Interviewer: The target is bacterial cytochrome c oxidase subunit III, with the sequence: MPLILIFIFVFSNGFSDDFITHFEYGQMLYQNPRGIGCHECHGLKGKGKPIVTYKENGKTKKILAPEIYSLPKKRFFEALYDKKAKLMPKYFLTKDEVQSLYDYLRAVNVRAD

The starting minibinder is: GIDSMIQALEVLKNYAKDEKVRKQAEELLELAKKKRDNVTKEEYSKMRIEAPEILIKMRISPLKLRKLVKEAQ

Designer: All structures here are model-generated, and the binding effects are predicted from them rather than measured.

Interviewer: Binder I56, in helix 3, packs against target M28, L29 and R34, and its backbone hydrogen-bonds to R34. Binder V69 has no steady contact. How does the I56M, V69L mutant compare with the parent sequence?

Designer: It is predicted to fall far short, with no reliable binding pose. Flexible methionine may fill that largely greasy patch less well than branched isoleucine, though V69L could contribute.

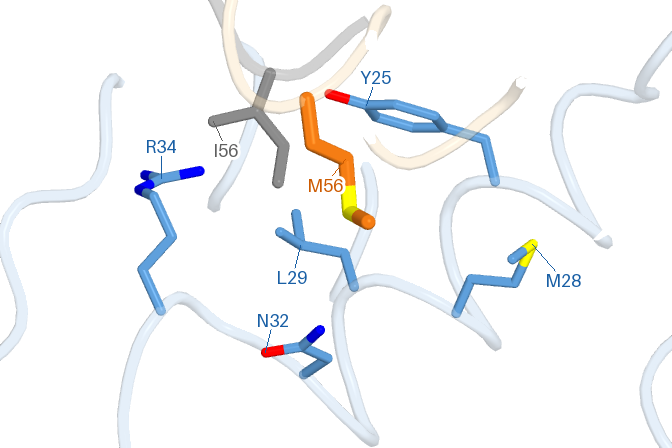
Binder edit I56M near target M28, L29 and R34, with the old side chain gray, the new one orange and target residues blue. These views use one predicted model apiece and draw its polar contacts as dashes; some don't hold up in repeat predictions, and the text doesn't count them.

Interviewer: Binder L55 rests on target F19 and Y25. Does L55I, with I56A next door, make the association less stable?

Designer: Yes, much less in the prediction, and the binder's placement becomes uncertain. Alanine removes most of a hydrophobic side chain while isoleucine reshapes its neighbor, so both probably loosen the packing.

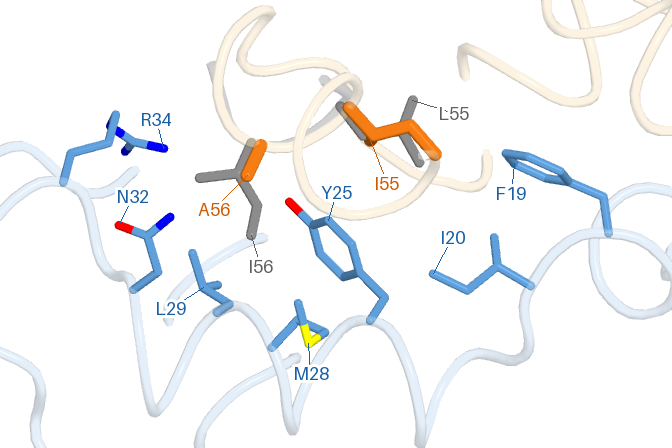
L55I and I56A, overlaid on the earlier pose, near target F19, Y25, M28 and L29.

Interviewer: Binder R48, in helix 3, forms a salt bridge with target E24 and hydrogen-bonds to the backbone of D18 and F19. Binder L65, in helix 4, leans on F19. Does R48S with L65H enhance binding?

Designer: No, predicted binding drops sharply, with no dependable pose. Serine lacks arginine's reach and charge, and histidine brings polarity to a hydrophobic contact. Either could matter.

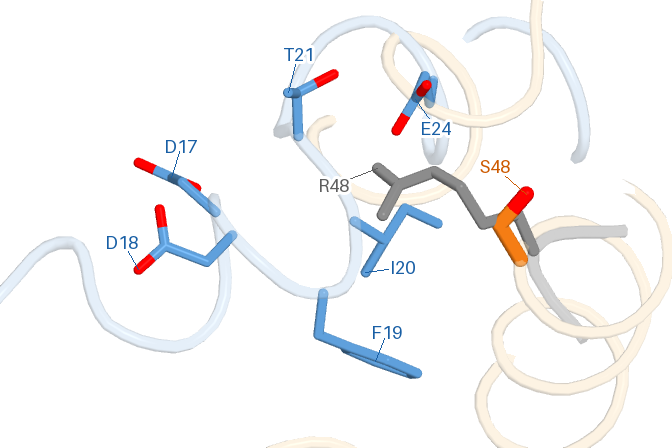
R48S, overlaid on the earlier pose, near target D18, F19 and E24.

Interviewer: Binder E53 only grazes target M28. What's the likely effect of E53G with I56F?

Designer: Likely a large loss in binding, and no clear pose emerges. Glycine can destabilize a helix, and a rigid ring may not fit where isoleucine does.

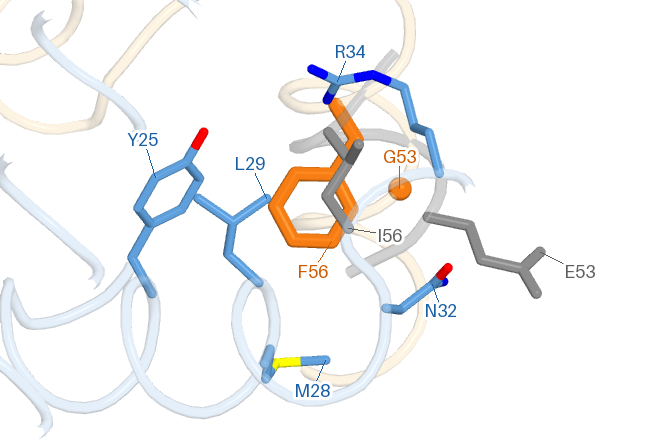
E53G and I56F near target M28, L29 and R34.

Interviewer: Would R48F with L55I, changing the binder's partners for target E24 and Y25, leave binding unaffected?

Designer: No, binding is expected to drop steeply, and the complex is left unresolved. Phenylalanine cannot make arginine's salt bridge or side-chain hydrogen bonds, although L55I may share the blame.

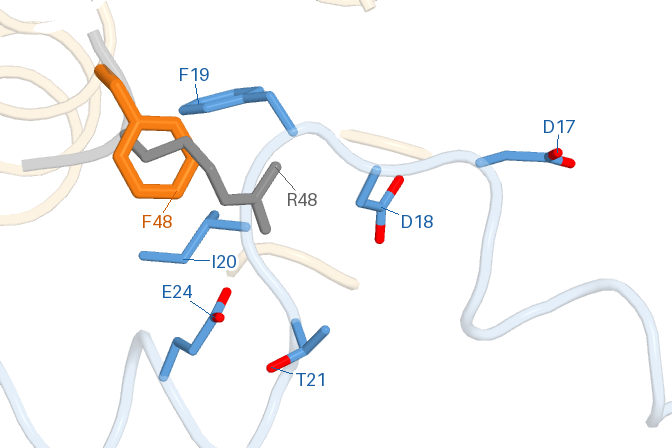
R48F near target D18, F19 and E24.

Interviewer: In binder helix 4, R66 forms a salt bridge with target D17, and K70 brushes N13. Should R66F, K70I be considered a gain-of-binding mutant?

Designer: No, it loses heavily in the prediction, without a trustworthy pose. Swapping positive charges for greasy groups probably suits this polar stretch of target poorly.

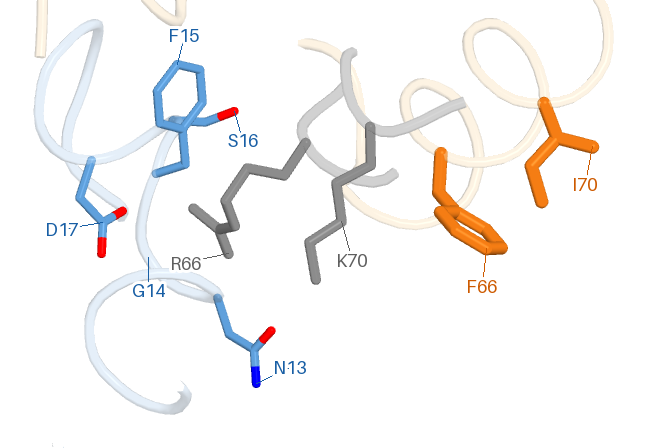
R66F and K70I, overlaid on the earlier pose, near target N13 and D17.

Interviewer: Binder R59, in a loop, pairs with target E97, hydrogen-bonds to the F92 backbone and lies against the like-charged R34. How does R59L compare when joined by L55V, at the F19 and Y25 contact?

Designer: Its predicted affinity is far below that of the parent sequence, with no settled pose. Valine may be too short for the aromatic rings, and leucine offers E97 no polar partner.

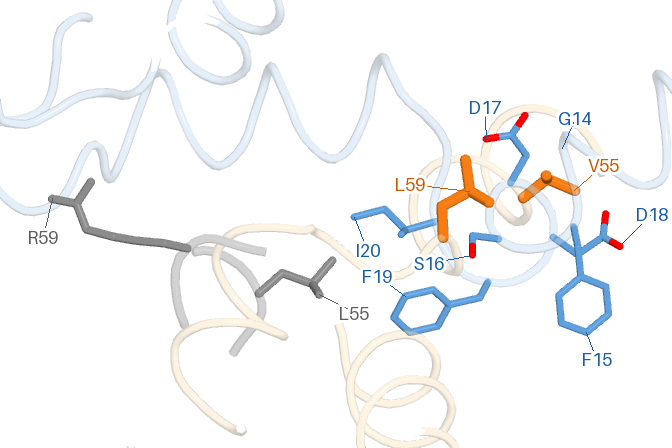
L55V and R59L, overlaid on the earlier pose, with target residues G14 through I20.

Interviewer: Do I56N and R59D, both beside target R34, make the association less stable?

Designer: Yes, the modelled association is much weaker and its geometry uncertain. Asparagine is a polar substitute against target M28 and L29, and aspartate might repel E97 even if it suits R34.

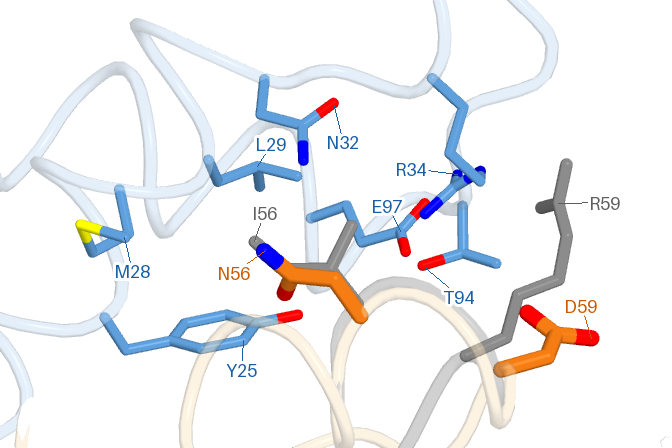
I56N and R59D, overlaid on the earlier pose, near target M28, L29, R34 and E97.

Interviewer: Does R48P with L55V, at the binder's contacts with target E24, F19 and Y25, enhance binding?

Designer: No, it greatly reduces predicted binding and yields no convincing pose. Proline gives up the salt bridge and may distort helix 3, while valine offers less packing surface.

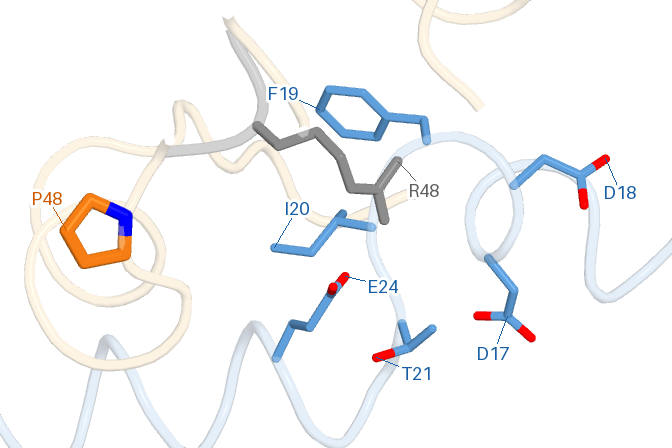
R48P, overlaid on the earlier pose, near target D18, F19 and E24.

Interviewer: Binder E53 and the loop residue S61 only skim target M28 and Y25, respectively. What's the likely effect of E53D with S61Y?

Designer: Likely a large loss, with no reliable pose. Such light contacts explain little, though tyrosine may crowd the interface and aspartate is less comfortable in a helix.

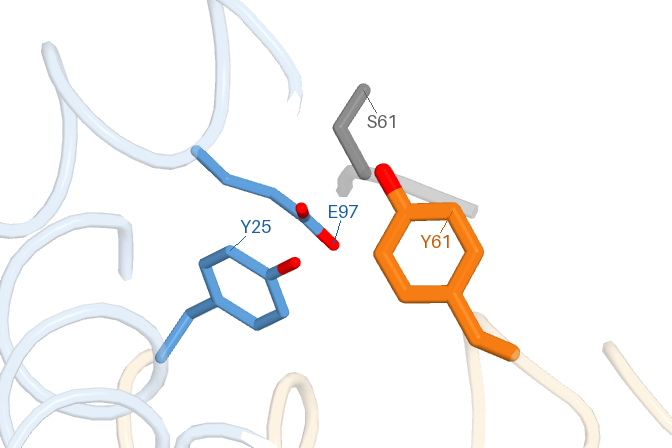
S61Y, overlaid on the earlier pose, near target Y25 and E97.

Interviewer: Binder P62, in helix 4, sits against target I20 and Y25, and L65 against F19. Would P62S with L65D leave binding unaffected?

Designer: No, computed binding falls a long way, and the pose is in doubt. Both edits make hydrophobic contacts polar, and burying a charge beside target F19 would be costly.

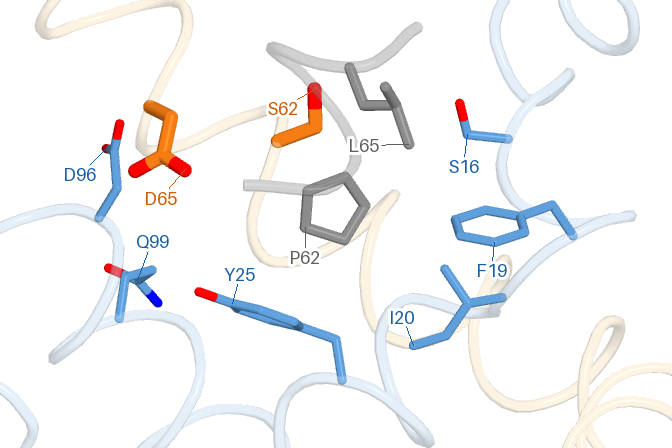
P62S and L65D, overlaid on the earlier pose, near target F19, I20 and Y25.

Interviewer: Binder S4, in helix 1, hardly reaches target F15 and D18, while L55 meets F19 and Y25. Should S4R, L55M be considered a gain-of-binding mutant?

Designer: Yes, it gains predicted binding and becomes the parent sequence. Binder R4 lies against target F19, and M55 against I20 and Y25. Binder I49 and E53 now pack on target M28, and I56 on Y25, although R48 loses its bond to D18 and A51 its contact with F19. Long, flexible methionine may let helix 3 settle in where isoleucine and valine, branched near the backbone, might not. Its share cannot be separated from that of S4R.

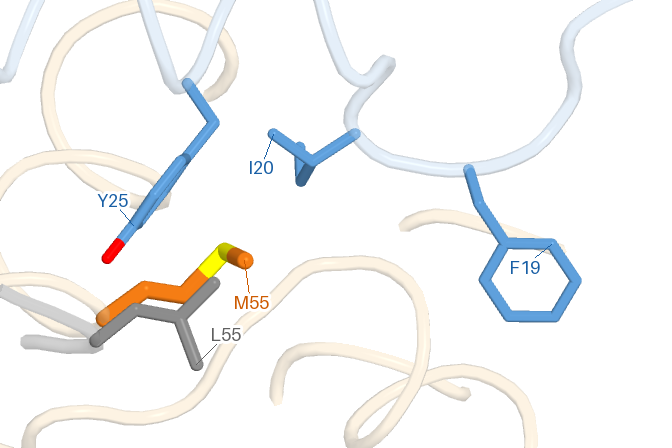
L55M near target F19, I20 and Y25.

Interviewer: Binder I56 now touches target Y25, M28, L29 and R34, and R59 still pairs with E97. How does I56F with R59N compare?

Designer: It is predicted to fall far short of the parent sequence, with no credible pose. Phenylalanine may again be too bulky, but R59N also removes a salt bridge.

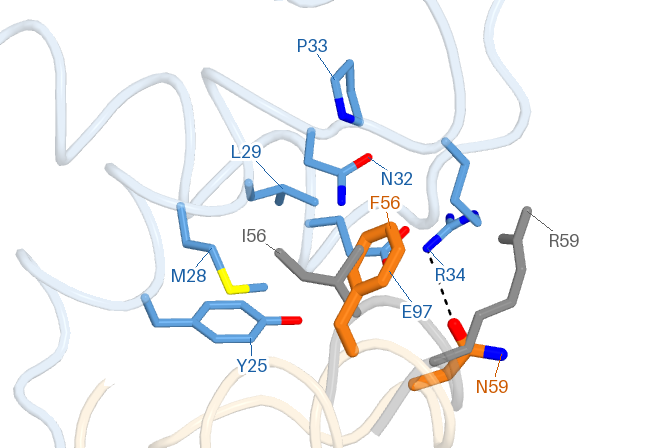
I56F and R59N near target Y25, M28, L29, R34 and E97.

Interviewer: In helix 3, binder P52 contacts target I20 and M28, and E53 contacts M28. Does P52M with E53R make the association less stable?

Designer: No, it becomes more stable in the prediction, and both edits enter the parent sequence. Binder M52 keeps target I20 and M28 and adds E24, while R53 just grazes N32. Binder A51 regains target F19, though R4 leaves F19 and M55 leaves I20. Removing proline may relax the helix, and the longer side chain may help, but neither edit is tested alone.

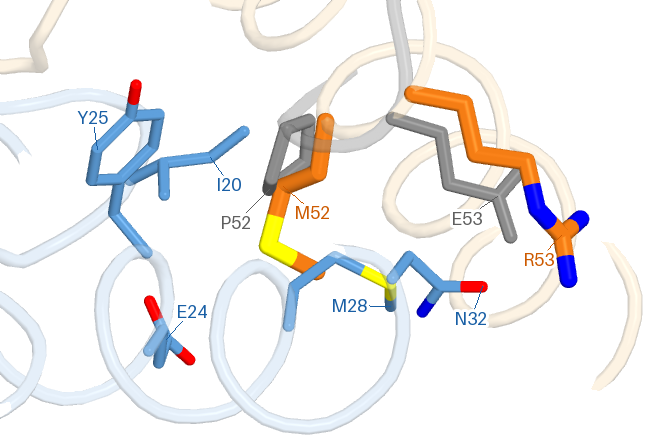
P52M and E53R near target I20, E24, M28 and N32.

Interviewer: Binder M52 covers target I20, E24 and M28, while R59 engages E97, F92 and R34. Does M52N with R59S enhance binding?

Designer: Yes, it enhances predicted binding, and this mutant is the new parent sequence. Binder N52 retains target I20 and M28 and hydrogen-bonds to the E24 backbone. Binder S59 hydrogen-bonds to E97. Binder R48 and M55 pick up target I20, while I56 stops packing on R34. The new backbone bond may help, as may removing a positive charge beside R34. Evidently arginine is dispensable at binder position 59, so the earlier losses involving it may owe much to the accompanying edits.

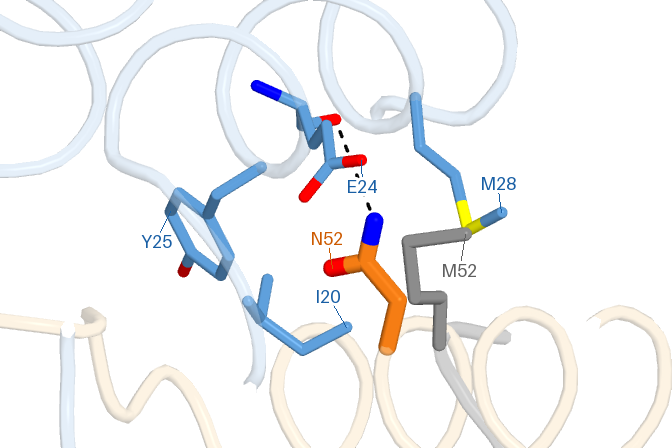
M52N near target I20, E24 and M28.

Interviewer: Binder N52 has that bond to target E24, and S61 now rests on Y25. What's the likely effect of N52H with S61A?

Designer: Likely a large loss in binding, so neither edit is kept. Binder H52 packs against target I20, Y25 and M28 but lacks the E24 bond, and A61 still meets Y25. Binder R48 shifts its packing from target I20 to F19, A51 loses F19, and P62 loses T21. The missing bond and bulkier ring may unsettle the fit, though S61A could contribute.

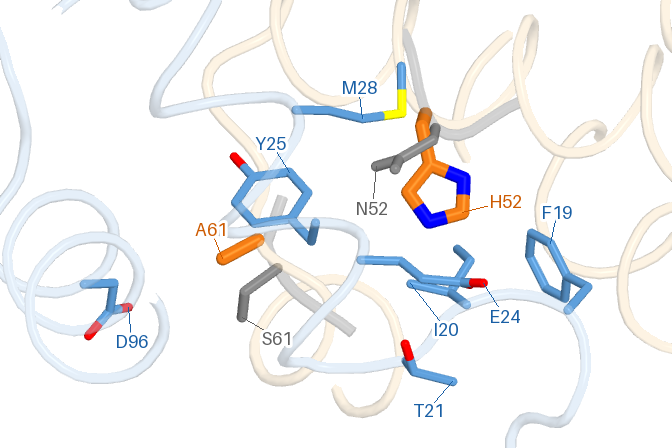
N52H and S61A near target I20, E24, Y25 and M28.

Interviewer: Which design comes out best overall?

Designer: The one carrying S4R, P52N, E53R, L55M and R59S. It is predicted to bind far better than the start, with a confidently modelled interface. Its sequence is: GIDRMIQALEVLKNYAKDEKVRKQAEELLELAKKKRDNVTKEEYSKMRIEANRIMIKMSISPLKLRKLVKEAQ

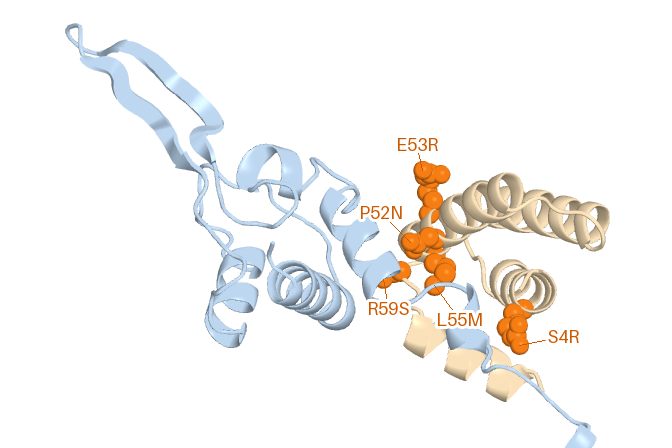
The final complex, with the target pale blue, the binder pale orange and side chains that differ from the start as orange spheres.

Interviewer: What does this target want from a binder?

Designer: The predictions favor hydrophobic cover for target F19, I20, Y25, M28 and L29. Binder M5, A8, A51 and L65 surround F19, flexible M55 and compact P62 meet I20 and Y25, and branched I56 spans Y25, M28 and L29. Binder I49 and R53 add packing on M28.

Around that core, they favor well-placed polar groups: a long, positive side chain at binder 48 for target E24, asparagine at 52 for the E24 backbone, and serine at 59 for E97.

Because the edits come in pairs, the cautions are inferences. The predictions argue against replacing binder R48 or I56, putting isoleucine or valine at 55, making 62 and 65 polar, making 66 and 70 greasy, or adding rings at 52 or 61.